The target is the ribosomal processing cysteine protease Prp from Coprococcus.

Target sequence: MINVSLFEDSNKNVVGFEVSGHAEYADPGMDIVCSAVSALTITVINSIEEQCDDDFYSDFHQETGYISLHFHGEPSDTALIILRLFRCGMMGLEESYGDYILITFKEV

Starting nanobody sequence, numbered sequentially along the chain: EVQLVESGGGLVQPGGSLRLSCAASGFTLGDLWMSWVRQAPGKGLEWIGRILQAGVTSYNPSLKSLVTISRDNSKNTLYLQMNSLRAEDTATYYCARSNGFSGKRPLYGMDYWGQGTTVTVSS

Computed backbone of the complex, before any changes:
């Protein structure tokens, strides 16, 4: 099971995230799900780094499949747009692979 | 034991090209974020770029046109291709492993460093 925590502000903007866990059981299908989540997550982080001047940080732990994104202060308007892309993409993946992905929203 | 060993440094003329290698052992290189960092004589550390688990690269904007980071997972080796070298590119070049990164602190999360390889750009 891949767990995706989306952190929301009081305006329901995504302002950060944590992704952890591994898809379990089927070899070819499980690789596809892990690959899709990883590609979206890494692309979002790289896009924020390339296009934004925000003071963000990201941590990862390979054993647990953990990767996170957090901001020091409020995200910029550009970063918020990229984070909406992350939310949209992850909800689409959960719809297609709901047995392997669980999204939780957490107010911060 | 984690080890990172850089090689391929040496003397090169201005305008020349050089490819540095970083051989990793004690971990699988493609499973972690890897960076190249350099230090010119008498200067601080300068982050060059990184490569992610999926092979996506990110570069210091001031160096982006001069460098290319790649890896060969079958050899557990990271590469830095440098082109159009200038005297100011004279430095010790390090590869580093990281378990995180930060947009404002590009050296954030680096937990292991190689001993470095020296590049001298001089006529």
């Amino acid at each position: 099971m891949i767990n995706v925590s989306l952190f929301e502000d009081s305006n329901k903007n995504v302002v950060g995230f944590e992704v952890s866990g591994h898809a379990e059981y089927a070899d070819p299908g499980m690789d596809i799900v892990c690959s899709a989540v990883s590609a979206l997550t890494i692309t979002v982080i790289n896009s924020i780094e390339e296009q934004c001047d925000d003071d963000f940080y990201s941590d990862f732990h390979q054993e647990t499949g953990y990767i996170s994104l957090h901001f020091h202060g409020e995200p910029s308007d550009t970063a918020l747009i990229i984070l909406r892309l992350f939310r949209c993409g992850m909800m689409g993946l959960e719809e297609s692979y709901g047995d392997y992905i669980l999204i939780t929203f957490k107010e911060v | 034991e984690v080890q990172l060993v850089e090689s391929g440094g040496g003397l090169v003329q201005p305008g020349g090209s050089l490819r540095l290698s970083c051989a990793a052992s004690g971990f699988t290189l493609g499973d972690l974020w890897m960076s190249w960092v350099r230090q010119a004589p008498g200067k601080g550390l300068e982050w060059i770029g990184r490569i992610l688990q999926a092979g996506v690269t990110s570069y210091n904007p001031s160096l982006k046109s001069l460098v290319t980071i790649s890896r060969d997972n079958s050899k557990n080796t990271l590469y830095l291709q440098m082109n159009s070298l200038r005297a100011e590119d004279t430095a010790t070049y390090y590869c580093a492993r990281s378990n995180g990164f930060s947009g404002k602190r590009p050296l954030y999360g680096m937990d292991y460093w190689g001993q470095g390889t020296t590049v001298t750009v001089s006529s």

All structures described here are computed models, and the binding outcomes drawn from them are predictions rather than measurements.

## Variant 1: Tyr108

What happens when the binder's CDR3 loop takes the substitution Tyr108→Arg? Predicted affinity decreases relative to the starting design. Tyr108 lies against target Asp59 and hydrogen-bonds to it. Arginine might seem a natural partner for an aspartate, but this variant cannot be placed reliably on the target. The aromatic ring may supply a fit that a flexible, charged side chain does not.

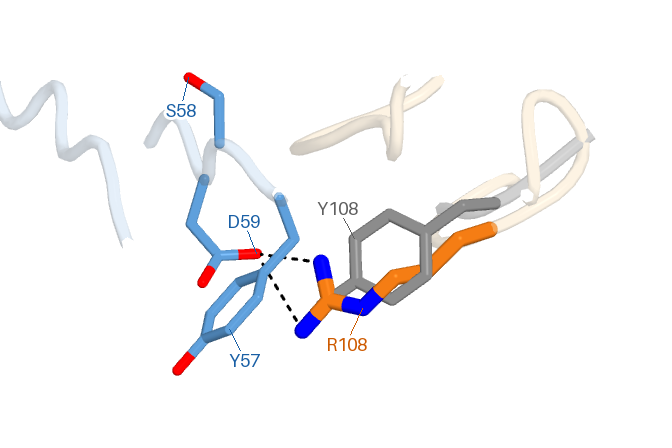
Tyr108→Arg, with the old side chain in gray, the new one in orange, and target Tyr57, Ser58 and Asp59 in blue. These views use one predicted model apiece and draw its polar contacts as dashes; the discussion ignores those that don't recur across predictions.

## Variant 2: Trp33 and Lys104

How does the binder fare with Trp33→Phe in CDR1 and Lys104→Pro in CDR3? The pair is predicted to destabilize the complex. In the starting design, Trp33 rests on target Phe60, while Lys104 touches target Asp54 and Asp55 and hydrogen-bonds to the backbone of Asp53. Proline removes a positive charge beside this acidic stretch and restricts the loop, a plausible cost. With no dependable model of the variant and both changes made together, neither can be singled out.

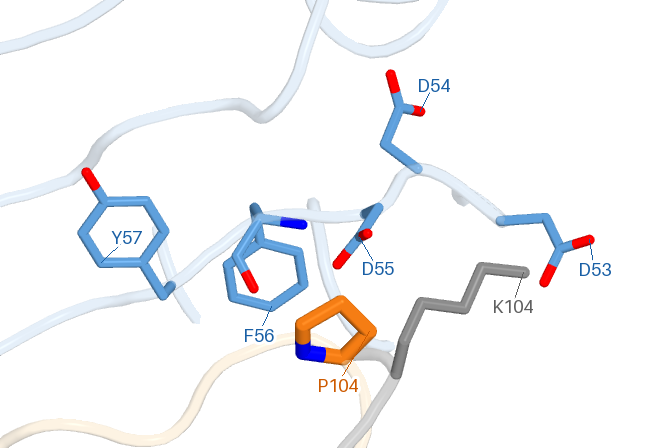
Lys104→Pro, laid onto the earlier design's pose, with target Asp53, Asp54 and Asp55.

## Variant 3: Ser102 and Tyr108

What do Ser102→Asp and Tyr108→Trp do together in CDR3? Predicted binding is reduced. Ser102 hydrogen-bonds to the backbone of target Phe56 and touches Tyr57, and the binder's Tyr108 engages target Asp59. Where the replacements would sit is uncertain. Aspartate brings negative charge toward an acidic surface, and tryptophan is bulkier than tyrosine and lacks its hydroxyl, so either could contribute.

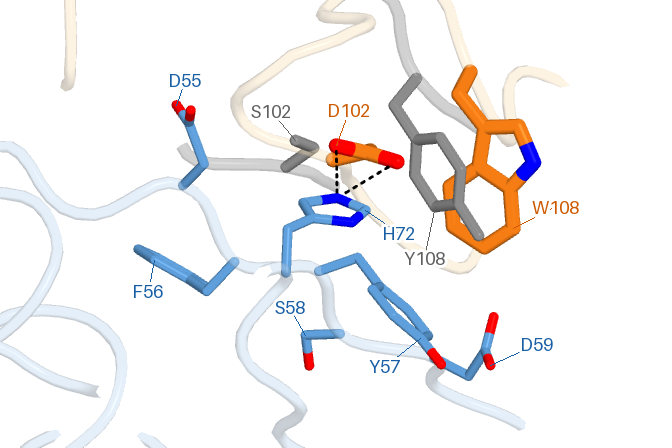
Ser102→Asp and Tyr108→Trp, with target Asp55, Phe56, Tyr57 and Asp59.

## Variant 4: Arg50 and Leu52

What follows from Arg50→Tyr and Leu52→Tyr in CDR2? Predicted binding is weaker. Arg50 forms a salt bridge with target Glu49, and Leu52 sits against target Ile42. Tyrosine cannot keep the charge pairing at position 50 and may crowd position 52. Both explanations are inferences, since the variant settles into no convincing binding arrangement.

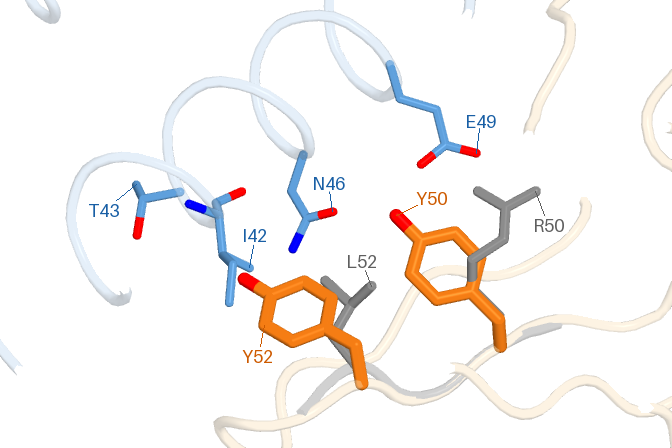
Arg50→Tyr and Leu52→Tyr, laid onto the earlier pose, with target Ile42, Asn46 and Glu49.

## Variant 5: Gly100 and Tyr108

How does Tyr108→Arg fare when joined by Gly100→Ala? This CDR3 combination is predicted to be damaging. Gly100 only grazes target Ser58, Asp59 and Phe60, whereas Tyr108 hydrogen-bonds to target Asp59. The variant's own contacts cannot be assigned with confidence. Because Tyr108→Arg already lowers predicted affinity alone, the result says little about alanine, except that it does not rescue the arginine.

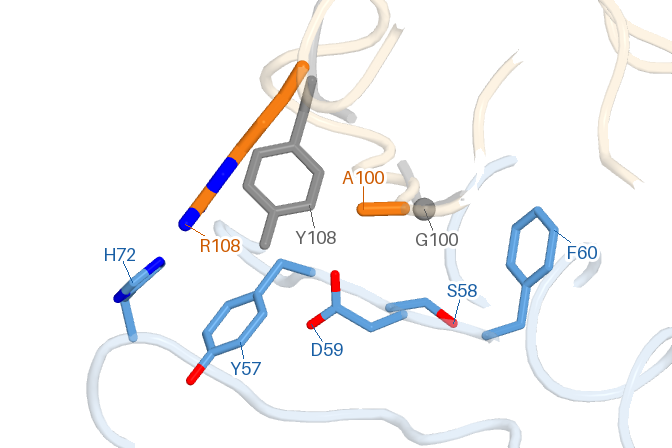
Gly100→Ala and Tyr108→Arg, laid onto the earlier pose, with target Ser58, Asp59 and Phe60.

## Variant 6: Asp31 and Gly103

What is the effect of Asp31→Asn in CDR1 with Gly103→Leu in CDR3? Predicted binding is essentially unchanged, and neither substitution is carried forward. Asn31 still touches target Gln62 but loses the hydrogen bond to it. Leu103 keeps glycine's backbone hydrogen bond with target Phe56 and adds packing against Asp53 and Phe56, while the binder's Gln53 meets target Phe60. Position 103 evidently has room for a side chain, though gains and losses may cancel here.

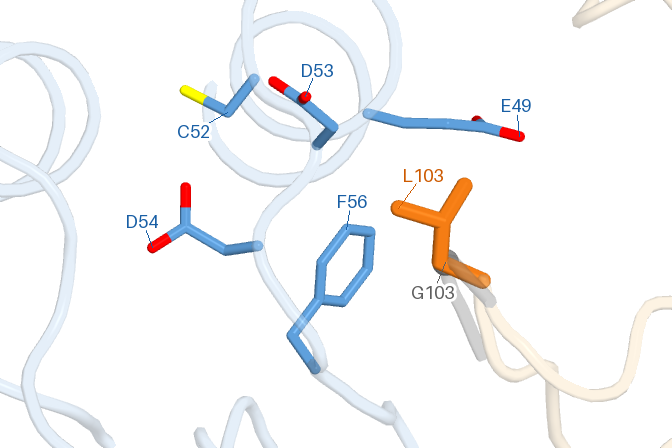
Gly103→Leu, with target Glu49, Asp53, Asp54 and Phe56.

## Variant 7: Arg105

What does reversing a CDR3 charge with Arg105→Asp do? Predicted affinity decreases. Arg105 makes a salt bridge with target Asp55 and a hydrogen bond to target His72. No trustworthy pose emerges for the variant, but a likely explanation is that attraction to Asp55 turns into repulsion between carboxylates.

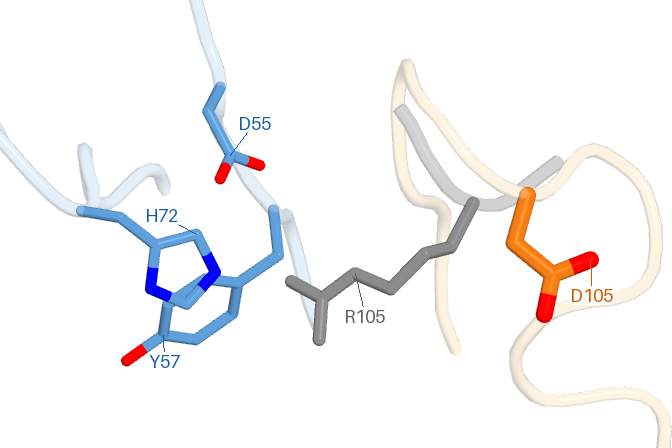
Arg105→Asp, with target Asp55, Tyr57 and His72.

## Variant 8: Asn99

How does the complex respond to Asn99→Leu in CDR3? The substitution is predicted to destabilize it. Asn99 pairs with target Phe60 through a hydrogen bond between backbones, which leucine could in principle also make. That contact therefore does not explain the result, and the variant's placement is unresolved. A bulkier, nonpolar side chain may disturb the loop shape that presents the backbone.

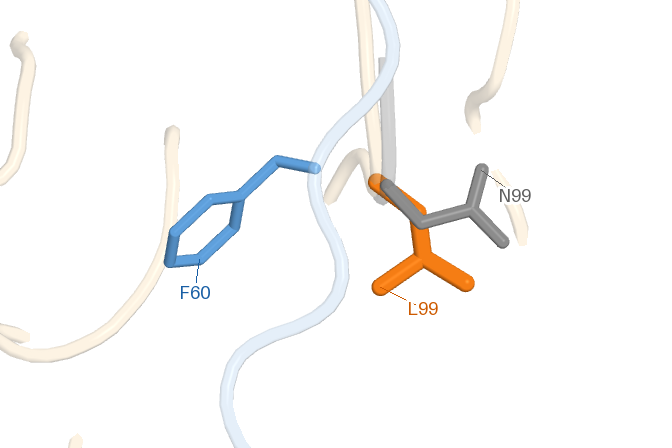
Asn99→Leu, with target Phe60.

## Variant 9: Lys104

What comes of Lys104→Ile in CDR3? Predicted binding is reduced, so the starting design remains the running best. Lys104 lies along target Asp53, Asp54 and Asp55, an acidic run that suits a flexible, positive side chain. Isoleucine is uncharged and branches close to the backbone. Either property could matter, but the modeled complex is too uncertain to show which.

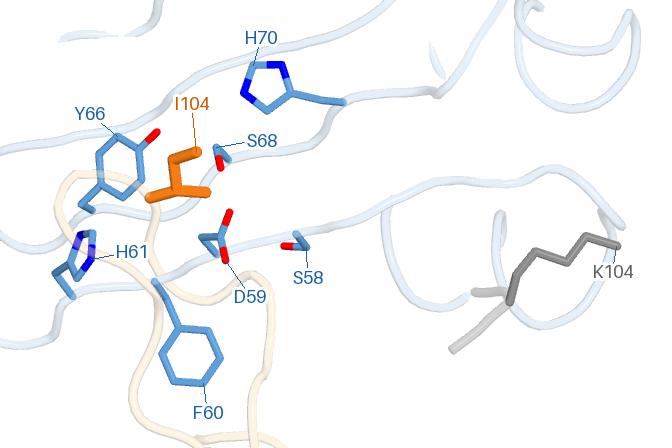
Lys104→Ile, laid onto the earlier pose, with target Ser58, Asp59, Phe60 and His61.

## Variant 10: Phe101

What happens when Phe101→Ile replaces an aromatic ring in CDR3? Predicted affinity increases greatly, and this variant becomes the running best. Phe101 contacts target Ile45, Phe56 and Ser58. Of these, Ile101 packs only against Phe56, though it keeps the backbone hydrogen bond with target Ser58.

Elsewhere, binder Leu52 gains contact with target Asn46, binder Asp31 stops packing against target Gln62, and the binder's own Ser58 loses its hydrogen bond to target Glu49. These contacts do not account for so large a gain. Perhaps the smaller hydrophobic side chain lets the loop sit against the target strand with less strain.

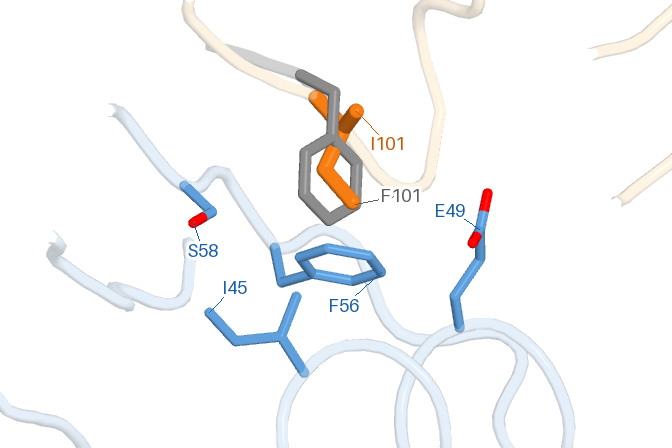
Phe101→Ile, with target Ile45, Glu49, Phe56 and Ser58.

## Variant 11: Trp33 and Asn99

How do Trp33→Gln and Asn99→Trp affect the new running best? Predicted binding is far weaker. Both original residues engage target Phe60, Trp33 through packing and Asn99 through its backbone, and the variant has no well-defined place on the target. Bulk at position 99 may be at fault, in line with the leucine result, but the loss of the ring at position 33 could also contribute.

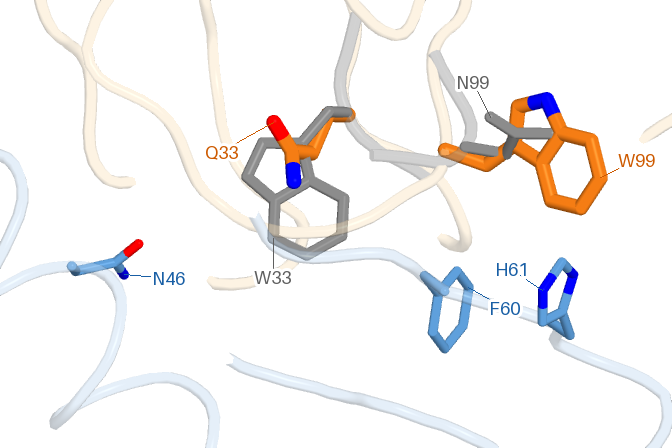
Trp33→Gln and Asn99→Trp, laid onto the earlier pose, with target Asn46, Phe60 and His61.

## Variant 12: Gly103

What does Gly103→Arg do in CDR3? It is predicted to stabilize the complex substantially, and it joins Ile101 in the running best. Glycine offers only a backbone hydrogen bond with target Phe56. Arginine keeps that bond, forms a salt bridge with target Glu49, and hydrogen-bonds to the target backbone at Ile48, Glu49, Cys52 and Asp54. It also lies along target residues Asp53 through Phe56.

Binder Trp33 gains contact with target Ser58 and Asp59, as does binder Leu52 with target Glu49. Hydrogen bonds from binder Asp31, Ser102 and Lys104 are lost. The likely source of the gain is arginine's charged tip, which suits the carbonyl oxygens and acidic groups where a target helix runs into a loop. Leucine, tried here earlier, has no such chemistry.

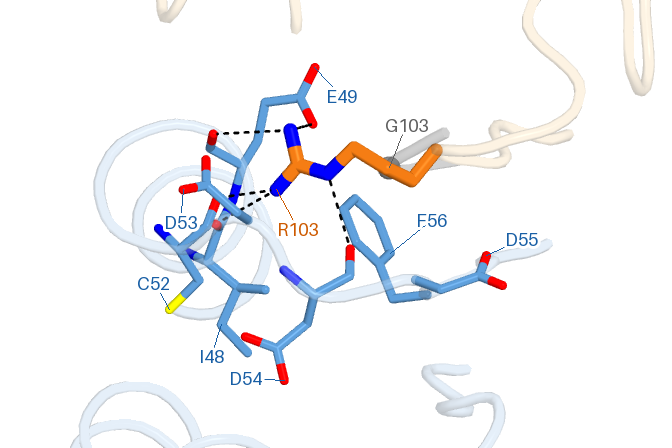
Gly103→Arg, with target Ile48, Glu49 and Cys52 through Phe56.

## Variant 13: Ala54 and Ser98

What results from Ala54→Met in CDR2 together with Ser98→Ala in CDR3? Predicted binding is improved, and both substitutions enter the running best. Met54 retains alanine's packing and backbone hydrogen bond with target Asn46, and its longer nonpolar side chain reaches target Ile42. The neighboring binder Gln53 gains hydrogen bonds to Asn46. Position 98 makes no consistent target contact before or after. The new contacts are in CDR2, but an indirect effect of Ala98 is possible, so the credit belongs to the pair.

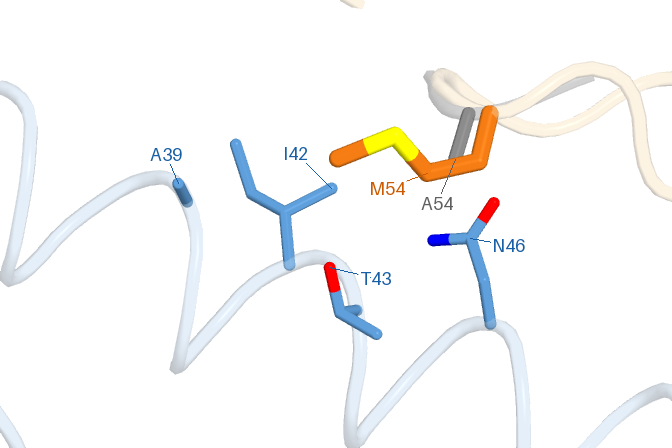
Ala54→Met, with target Ala39, Ile42, Thr43 and Asn46.

## Variant 14: Trp33

How does Trp33→Arg in CDR1 fare? It is predicted to be tolerated, with no clear gain, and the running best keeps tryptophan. Trp33 spreads across target Ser58, Asp59 and Phe60, whereas Arg33 concentrates on target Ser58, hydrogen-bonding to its backbone and side chain.

Binder Asp31, Asn99 and Ser102 pick up contacts with target Gln62, His61 and Tyr57, respectively. Meanwhile, binder Gln53 loses a hydrogen bond to target Asn46, and Met54 loses its hold on the same residue. These exchanges appear to balance.

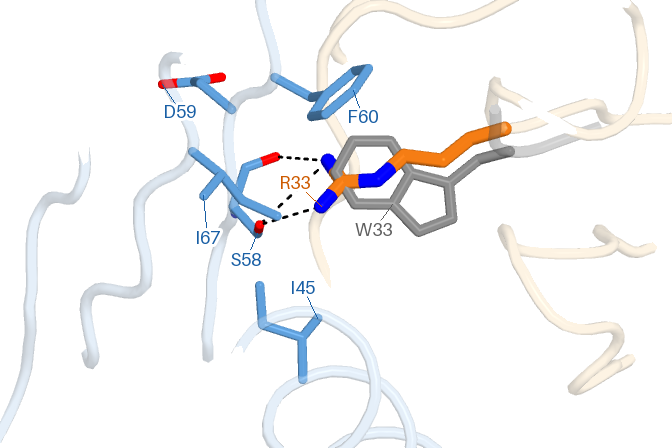
Trp33→Arg, with target Ser58, Asp59 and Phe60.

## Variant 15: Asn99

What is the outcome of Asn99→Ser in CDR3? Predicted binding is about the same, and Asn99 stays in the running best. Serine preserves the backbone hydrogen bond with target Phe60. Set beside the leucine variant, this suggests that a small polar side chain suits the position, even though the bond to the target comes from the main chain.

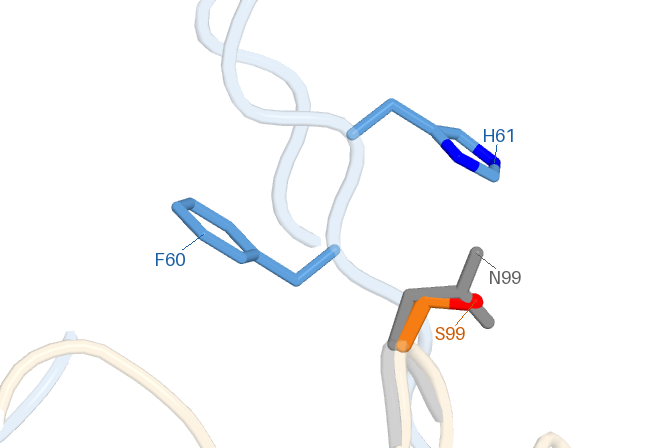
Asn99→Ser, with target Phe60 and His61.

## Variant 16: Arg50 and Asn99

What happens when Arg50→Ser is combined with Asn99→Phe? Predicted affinity decreases sharply. Serine cannot reproduce Arg50's salt bridge with target Glu49, and phenylalanine puts a large ring where Asn99 pairs with the backbone of target Phe60. The variant yields no reliable bound structure. The result fits the pattern of bulky residues faring poorly at position 99, but does not separate that cost from the lost charge.

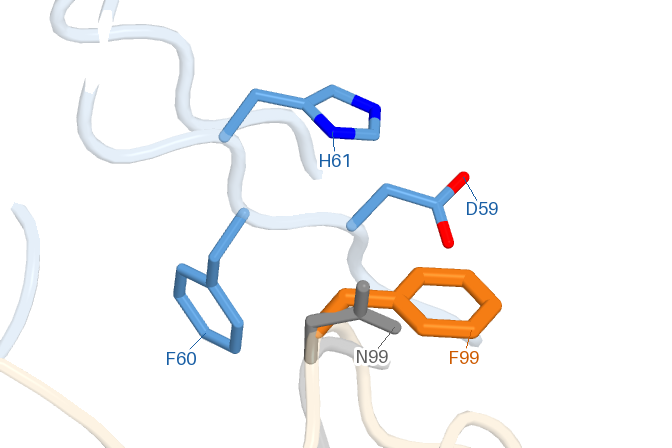
Asn99→Phe, with target Asp59, Phe60 and His61.

## Variant 17: Leu52

How does the binder respond to Leu52→Asn in CDR2? The substitution is predicted to be highly damaging. Leu52 nestles against Asn46 and Glu49 on the target helix, while Asn52 only brushes Asn46. Binder Gln53 also loses its backbone hydrogen bond to Asn46, and binder Trp33 loses contact with target Ser58 and Asp59. Leucine and asparagine are similarly branched, so leucine's somewhat larger, nonpolar surface may be what seats this part of the binder.

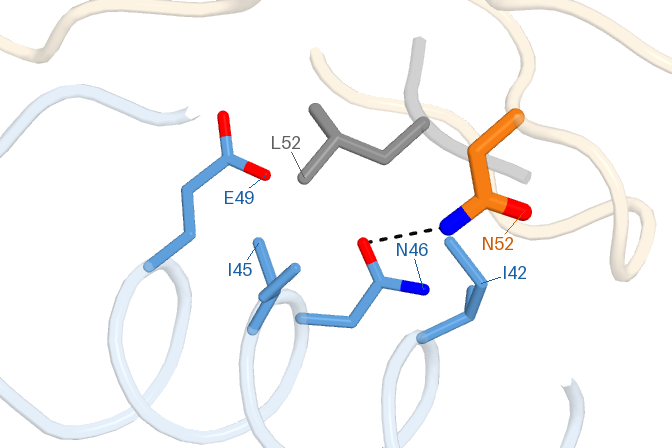
Leu52→Asn, with target Ile42, Ile45, Asn46 and Glu49.

## Variant 18: Trp33

What does Trp33→Phe do on its own? Predicted binding is practically unchanged, and the running best stays as it is. The smaller ring keeps contact with target Phe60 but no longer reaches target Ser58 or Asp59. Binder Gln53 gains contact with Phe60 as binder Leu32 loses it. This tolerance points toward proline as the problem in variant 2, although that variant has a different background.

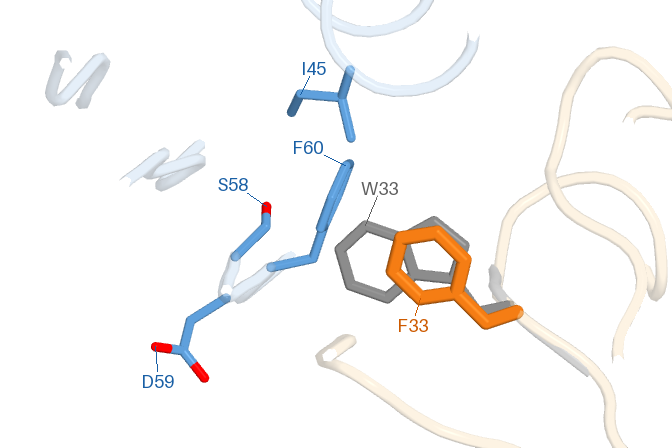
Trp33→Phe, with target Ile45, Ser58, Asp59 and Phe60.

## What the predictions favor

The best design overall is variant 13, which carries Ala54→Met, Ser98→Ala, Phe101→Ile and Gly103→Arg. Its predicted binding is far stronger than that of the starting design, and its interface is modeled with confidence.

Final sequence: EVQLVESGGGLVQPGGSLRLSCAASGFTLGDLWMSWVRQAPGKGLEWIGRILQMGVTSYNPSLKSLVTISRDNSKNTLYLQMNSLRAEDTATYYCARANGISRKRPLYGMDYWGQGTTVTVSS

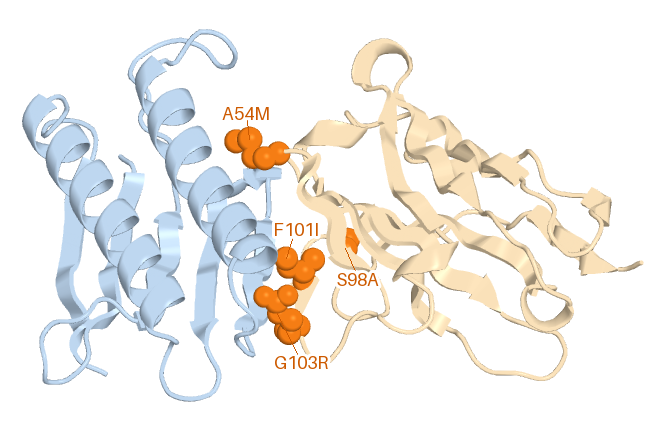
The whole final complex, with the target in pale blue, the binder in pale orange, and side chains that differ from the start as orange spheres.

The predictions favor a binder whose CDR3 backbone pairs with the target strand, with positions 99, 101 and 103 meeting target Phe60, Ser58 and Phe56. Position 99 suits a small polar residue, asparagine or serine, and position 101 does much better with isoleucine than with phenylalanine. Position 103 favors arginine, which reaches target Glu49 and the backbone carbonyls nearby.

Along the target helix, the models favor nonpolar leucine at binder position 52 and methionine at 54, the latter tested only together with Ala98. Binder Arg50 pairs with target Glu49, and both variants that replace it fare worse, though each has another substitution. Binder Tyr108 is preferred over arginine beside target Asp59. Position 33 is more permissive, accepting tryptophan, phenylalanine or arginine.

The predictions argue against bulky hydrophobic residues at binder position 99 and against asparagine at 52. Judging from the starting design, they also disfavor removing the positive charge at 104 or reversing it at 105, beside the target's acidic loop from Asp53 to Asp55.